The starting design is an antibody Fv that sits against strands and a helical segment of the ribosomal processing cysteine protease Prp from Butyrivibrio, mainly through CDR-H2, CDR-H3 and CDR-L3.

Target: MTNIIFYRKSGDIIGFQSKGHAGHGMRGTDVVCASVSALIINTINSIEKLTHDKFDENINDRRAIIEFQIDGAVSNESELFFKSLELGLTEIARDYPGNVSIKYRDY

Starting design: VH: QVELVQSGAEVKKPGESLKISCKGSGYTSRDSTIGWVRQAPGKGLEWMGEINIFFNHKEYSPSFQGQVTISADKSISTAYLQWSSLKASDTAMYYCARLDYDEYVYLYWGQGTLVTVSS VL: DIALTQPASVSGSPGQSITISCTGTSSDVEYDYSISWYQQHPGKAPKLMIYEDSKRASGVSNRFSGSKSGNTASLTISGLQAEDEADYYCSSYDIFRSAAVFGGGTKLTVL

Predicted starting complex, target first:
């Protein structure tokens, strides 16, 4: 199971955490893992390459952990990238509720 | 290298507020998770919760949720443990400990802060 | 969540081997965990001795060994010395929940 937490400040997403991977031993679980990873990586790369926002990240491939958060003000562009990530992951979690879990934490 | 320096011992009365600190040195953004551990006199270690001081992400033990506030100031590499209204049962040693990012164990510990709450 | 149960005390004579047990219980049948062990001398902060069930922390004597079988972890101290007299805690960290738990602790007395 992949566990996603979106972090919000004043109702706006400022970052996220992803821990774990999709389940084992079932047909289609590799597709779920690939889809989640692609959305997360694209979001991080988009914020890094296409905005001037400062951010912190931790990536632990051995433990399947990704942590990413904007440091300071969140640009309109980064907000849209987070909303796009939220949309895509929510659709995956709806279709694969045993493989993806989404939670929210507010400052 | 990595040191955790905690604030000094406190003697308080029931109902008073208190904020104790844990200042890190020599750590990096990836090694920025600080746990808080309570040890009542003559008792064992109890995990209270943790904070990632760079992201400001917190977790609490169910036993301490709503009883204390964990916070941090990233700019001075400091984590805090705070009570709004102390009870006599809060008398204990409070340790902070730094979580090792690779092995997820508490490798570095502060010296402890003794909190005494008595009428 | 996992709870860790340890005996309250153990004792041994200098030169003997002793074993401290740590038994885990979980309401989550799919929870897989690893155990770490901490030593605490009176008035001192805890010190990491063993992690990932059996790996010694840097600078820890090879007289200390850890193992785990089923739900029970064990810390074994061979060639018992007076300075081994301390409290010993097992612990587990749940990476996905970002949460830890400690066992109740075991007081080791060297007679």
């Amino acid at each position: 199971m992949t566990n996603i937490i979106f972090y919000r400040k004043s109702g706006d997403i400022i970052g996220f955490q992803s821990k774990g991977h999709a389940g084992h031993g079932m047909r289609g679980t590799d597709v779920v893992c690939a889809s989640v990873s692609a959305l997360i990586i694209n979001t991080i790369n988009s914020i890094e390459k296409l905005t001037h926002d400062k951010f912190d990240e931790n990536i632990n491939d051995r433990r399947a952990i990704i942590e990413f958060q904007i440091d300071g003000a969140v640009s309109n562009e980064s907000e849209l990238f987070f909303k796009s990530l939220e949309l895509g992951l929510t659709e995956i979690a709806r279709d694969y509720p045993g493989n993806v879990s989404i939670k929210y934490r507010d400052y | 290298q990595v040191e955790l320096v905690q604030s000094g011992a406190e003697v308080k009365k029931p109902g008073e507020s208190l904020k104790i600190s844990c200042k890190g040195s020599g750590y990096t953004s990836r090694d920025s998770t600080i746990g808080w551990v309570r040890q009542a006199p003559g008792k064992g270690l109890e995990w209270m919760g943790e904070i990632n001081i760079f992201f400001n992400h917190k977790e609490y033990s169910p036993s301490f949720q709503g009883q204390v506030t964990i916070s941090a100031d990233k700019s001075i590499s400091t984590a805090y443990l705070q009570w709004s209204s102390l009870k006599a049962s809060d008398t204990a040693m409070y340790y902070c400990a730094r979580l090792d990012y690779d092995e997820y164990v508490y490798l570095y510990w502060g010296q402890g802060t003794l909190v005494t709450v008595s009428s | 969540d996992i709870a860790l149960t340890q005996p309250a005390s153990v004792s041994g004579s200098p030169g003997q081997s002793i074993t401290i047990s740590c038994t885990g219980t979980s309401s989550d049948v799919e929870y897989d965990y690893s155990i770490s062990w901490y030593q605490q001398h009176p008035g001192k902060a805890p010190k990491l001795m063993i992690y990932e069930d059996s790996k010694r922390a840097s600078g820890v004597s090879n007289r200390f060994s850890g193992s785990k079988s089923g739900n029970t972890a064990s810390l074994t101290i061979s060639g018992l010395q007076a300075e081994d007299e301390a409290d010993y805690y097992c612990s587990s960290y749940d990476i996905f929940r970002s949460a830890a738990v400690f066992g109740g602790g075991t007081k080791l007395t060297v007679l």

HC and LC mark the binder's heavy and light chains, each numbered sequentially. In CDR-H2, HC F55 lies across target D56, E57, N58, E67 and Q69, while HC H57 meets target Y7, Q69 and Y107. CDR-H3 covers target N58, N60, R62, R63 and I65, and CDR-L3 gathers around target K19. All structures and binding outcomes here are model predictions, and experiments could show otherwise.

The first candidate is HC H57->L/E103->L, predicted to be a far worse binder than the start. HC H57 hydrogen-bonds to target Y7 and Q69, and HC E103 in CDR-H3 forms salt bridges with target R62 and R63. A leucine side chain can do neither, and the variant cannot be placed reliably on the target. The start remains the current lead.

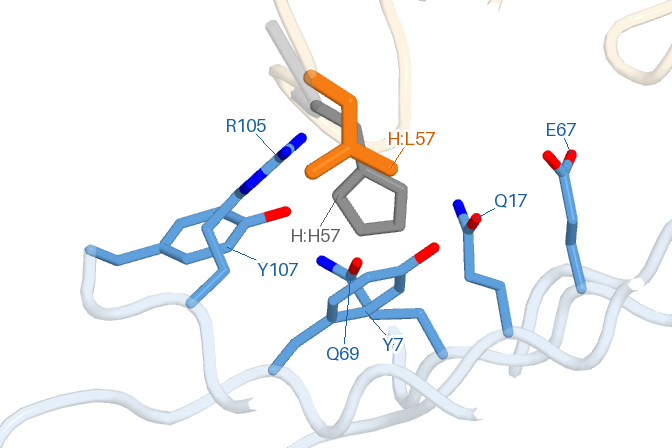
HC H57->L near target Y7, Q69 and Y107, with the old side chain gray, the new one orange and target residues blue. Only one of the repeated predictions is pictured each time, with dashes for its possible hydrogen bonds; the text goes by what most predictions agree on, which may be fewer bonds.

With HC F54->N/F55->H in place, predicted binding is far weaker than for the current lead. HC F54 only grazes target D56, whereas HC F55 covers a broad patch of strand. No dependable pose emerges, perhaps because the two polar replacements give CDR-H2 less hydrophobic surface to bury.

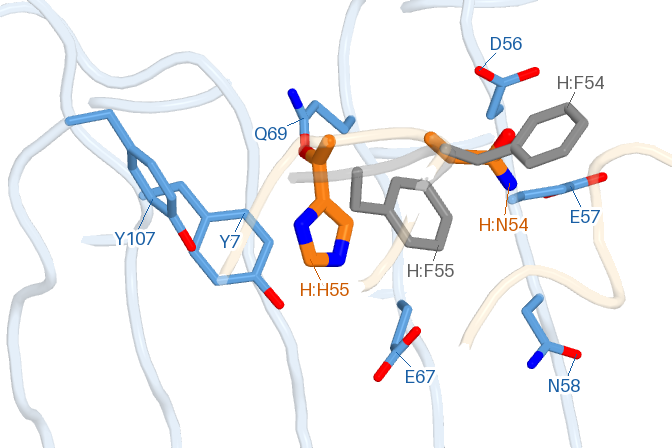
HC F54->N/F55->H beside target D56, E57, N58, E67 and Q69.

The HC H57->L/E103->G variant is expected to bind much less strongly than the current lead. Leucine again removes the histidine's hydrogen-bonding groups, while glycine takes away the charge facing target R62 and R63 and may loosen CDR-H3. The modelled complex is too uncertain to show new contacts.

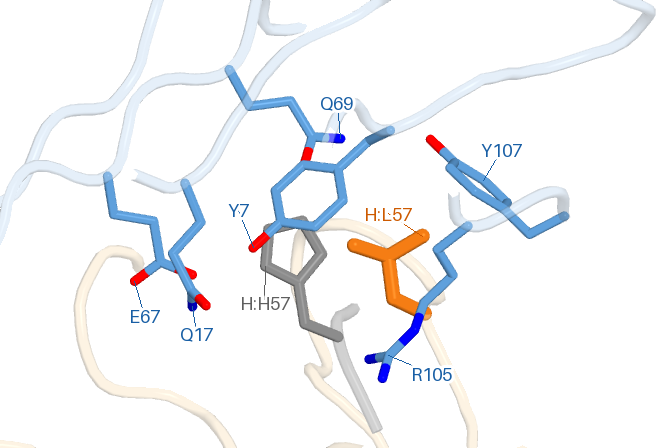
HC H57->L among target Y7, Q17, E67, Q69, R105 and Y107.

HC Y101->F/LC F96->I, compared with the current lead, produces tighter predicted binding. Without its hydroxyl, the CDR-H3 ring still rests on target N58 and N60 and now reaches I59, and a backbone hydrogen bond to target N60 appears. In CDR-L3, the smaller LC I96 keeps target K19 and trades G20 for N3. Either mutation could improve the fit, and both carry forward in the new lead.

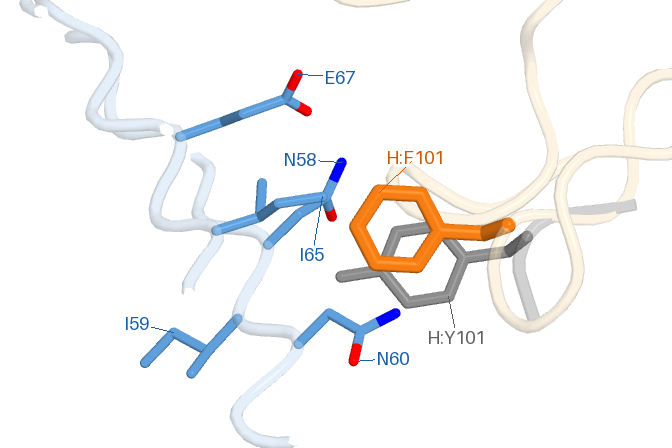
HC Y101->F against target N58, I59 and N60.

Next comes HC R30->Y/Y104->K, modelled as a far worse binder than the current lead. HC R30 in CDR-H1 makes backbone-mediated hydrogen bonds with target N58 and I59, and HC Y104 in CDR-H3 leans on target R63 and I65. The variant has no trustworthy pose. A lysine beside target R63 could be repelled, though the loss of HC R30 may also matter.

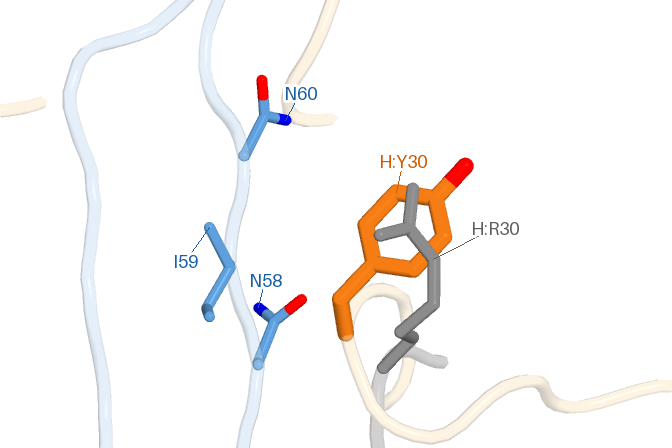
HC R30->Y alongside target N58, I59 and N60.

With HC H57->M/F101->H, computed binding falls far below that of the current lead. Methionine cannot replace the histidine's hydrogen bonds, here to target Q69 and Y107, and HC H101 offers a smaller, more polar ring to target N58, I59 and N60. Either loss might explain why no clear binding position is found.

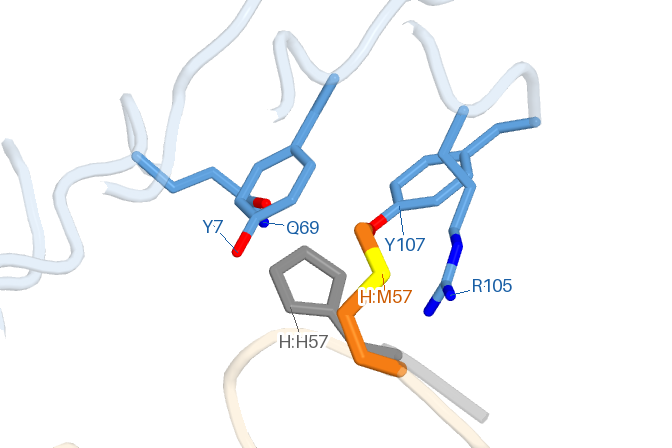
HC H57->M with target Y7, Q69, R105 and Y107.

The HC S29->R/N56->D variant is predicted to bind less strongly than the current lead. In CDR-H1, the serine's backbone hydrogen bond to target N58 gives way to an arginine salt bridge with target D56. HC position 56 in CDR-H2 only brushes target Y107 before and after, and HC H57 regains its bond to target Y7. These contacts do not explain the decline.

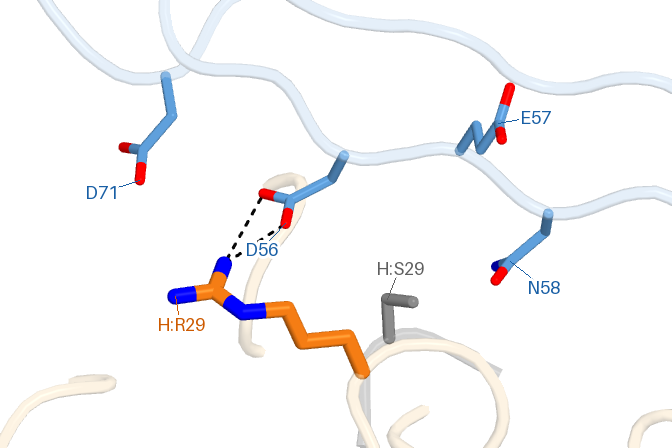
HC S29->R near target D56, E57, N58 and D71.

Set against the current lead, HC K58->I/LC E52->F gives looser modelled binding. HC position 58 in CDR-H2 makes only marginal contact with either side chain. LC E52 in CDR-L2, however, pairs with target R62, and phenylalanine replaces that salt bridge with a glancing touch on target R63. The lost charge pair is the likelier cause.

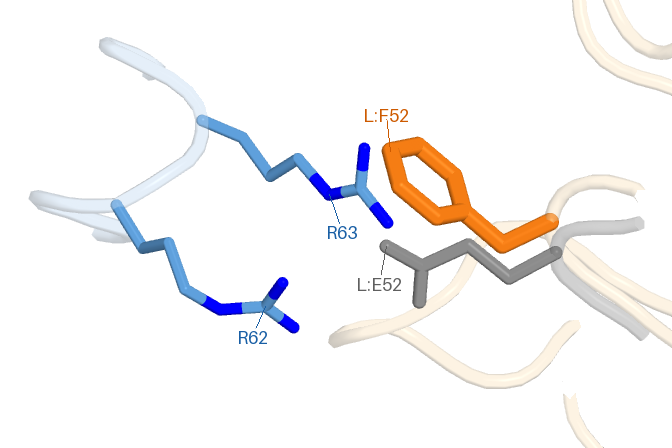
LC E52->F facing target R62 and R63.

The next candidate, HC R30->H/LC I95->Y, is predicted to be a roughly neutral change. HC H30 rests against target N58 in place of the arginine's hydrogen bonds. In CDR-L3, LC Y95 keeps the isoleucine's backbone bond to target K19 and its packing against R63 and I65. HC S29 gains contacts with target D56 and E57, while HC E103 loses its salt bridge to target R63. Gains and losses may cancel, and the current lead stays.

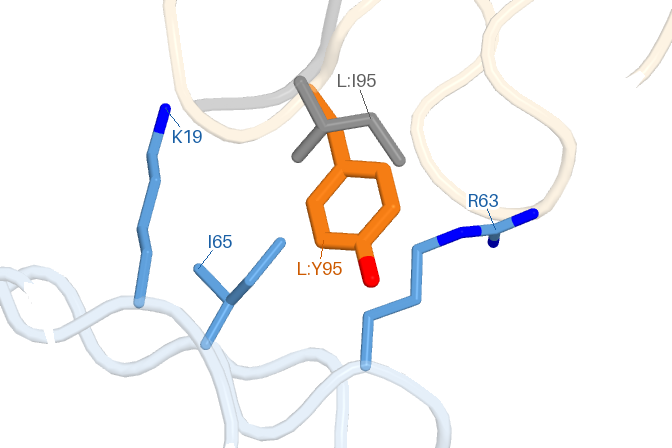
LC I95->Y beside target K19, R63 and I65.

With HC F55->D/Y104->T in place, binding is expected to be weaker than for the current lead. Aspartate leaves the patch that phenylalanine covered and contacts target Y107, plausibly because target D56 and E67 repel it. Threonine hydrogen-bonds to target R63 but gives up the packing on I65. HC H57 also shifts from target Y7 and Q69 toward R105, so the disturbance spreads beyond the mutated sites.

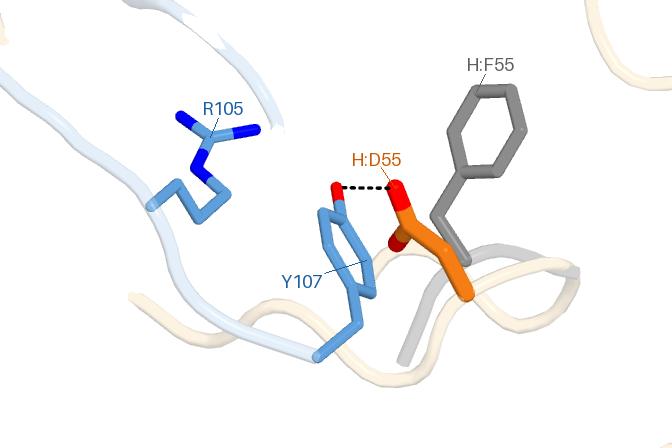
HC F55->D near target R105 and Y107, with the old binder laid onto the new pose.

The HC S29->Y/F55->S variant is computed to bind far less strongly than the current lead. Tyrosine adds bulk where HC S29 has a backbone bond to target N58, and HC S55 is too short to span target D56, N58, E67 and Q69. Crowding and lost packing are both possible, but there is no reliable pose to check.

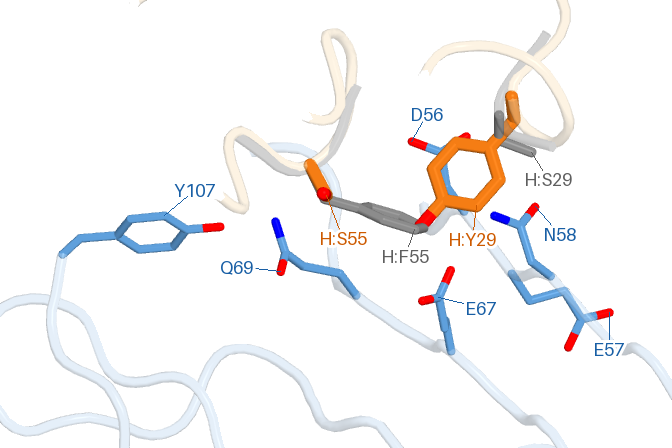
HC S29->Y/F55->S near target D56, N58, E67 and Q69, with the variant laid onto the earlier design's pose.

HC F55->N/LC I95->W, relative to the current lead, yields much looser predicted binding. A small amide replaces the CDR-H2 ring, a large indole replaces the isoleucine on target R63 and I65, and the placement becomes uncertain. The neutral result with LC Y95 suggests room for an aromatic there and points toward the loss of HC F55, although tryptophan may simply be too big.

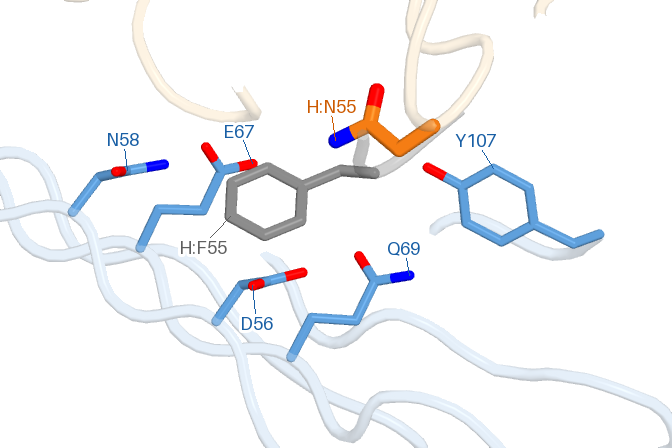
HC F55->N among target D56, N58, E67, Q69 and Y107.

Then comes HC S29->Q/H57->L, by prediction a far worse binder than the current lead. Glutamine lengthens a residue next to target N58, and leucine removes the ring that lies against target Y7 and Y107. As with every candidate that replaces HC H57, no credible pose results. That recurrence suggests the histidine matters, though it is never mutated alone.

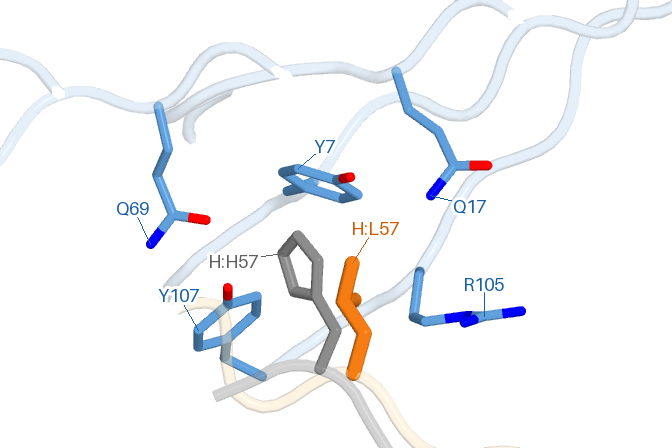
HC H57->L next to target Y7, Q17, Q69, R105 and Y107.

With HC F54->I/LC S34->E in place, modelled binding is stronger than for the current lead. Isoleucine settles against target D56, which phenylalanine only skimmed, and stays hydrophobic, unlike the earlier asparagine. In CDR-L1, serine had no lasting target contact, but the longer, acidic LC E34 forms a salt bridge with target R63. Hydrogen bonds also appear from HC S29 to the target E57 backbone and from HC H57 to target Y7. Both mutations enter the lead, and their contributions cannot be separated.

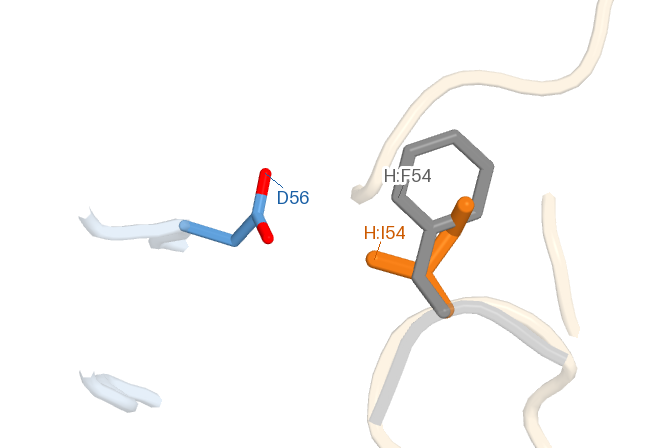
HC F54->I beside target D56.

The HC D102->E/Y104->M variant is predicted to bind more strongly than the current lead. Backbone hydrogen bonding at HC position 102 moves from target R62 and R63 to N60, and methionine preserves the tyrosine's packing on target R63 and I65. Target R63 gains a backbone bond with HC E103 and a salt bridge with LC E52, while HC S29 loses its bond to target E57. Together the mutations may let CDR-H3 seat better around the arginines, and both are kept.

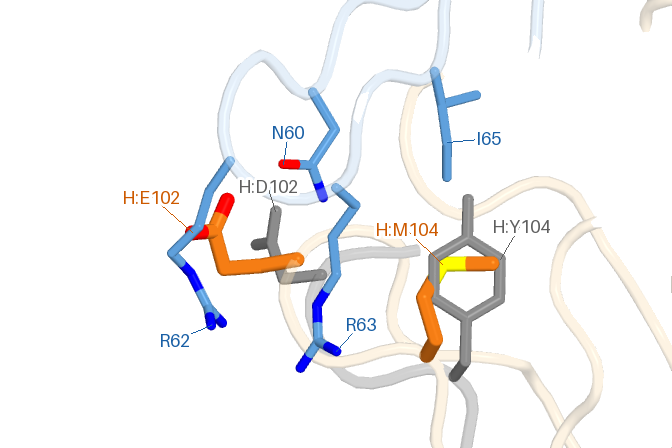
HC D102->E/Y104->M with target N60, R62, R63 and I65.

The best design overall combines HC F54->I/Y101->F/D102->E/Y104->M with LC S34->E/F96->I, and is predicted to bind far better than the start, with a confidently modelled interface.

Final design: VH: QVELVQSGAEVKKPGESLKISCKGSGYTSRDSTIGWVRQAPGKGLEWMGEINIIFNHKEYSPSFQGQVTISADKSISTAYLQWSSLKASDTAMYYCARLDFEEMVYLYWGQGTLVTVSS VL: DIALTQPASVSGSPGQSITISCTGTSSDVEYDYEISWYQQHPGKAPKLMIYEDSKRASGVSNRFSGSKSGNTASLTISGLQAEDEADYYCSSYDIIRSAAVFGGGTKLTVL

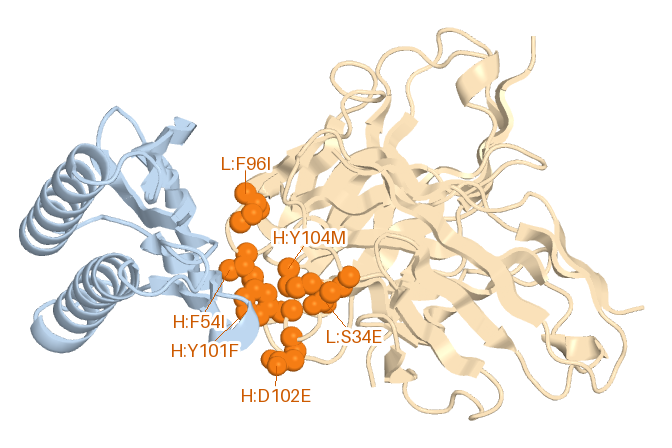
The whole final complex, with the target pale blue, the binder pale orange and side chains that differ from the start as orange spheres.

For this target, the predictions favor a CDR-H2 that keeps two rings: phenylalanine at HC 55 across target D56, E67 and Q69, and histidine at HC 57 bonding to target Y7, Q69 and Y107. They also favor acidic side chains around target R62 and R63, supplied by HC E103, LC E34 and LC E52, with glutamate at HC 102 alongside. Nonpolar residues fill out the interface, with HC I54 on target D56, HC F101 along target N58 to N60, HC M104 and LC I95 on target R63 and I65, and LC I96 on target N3 and K19.

Because the mutations come in pairs, each single-position preference is an inference. The predictions argue against smaller or polar residues at HC 55, aliphatic ones at HC 57, lysine or threonine at HC 104, and removing the acids that face the target's two arginines.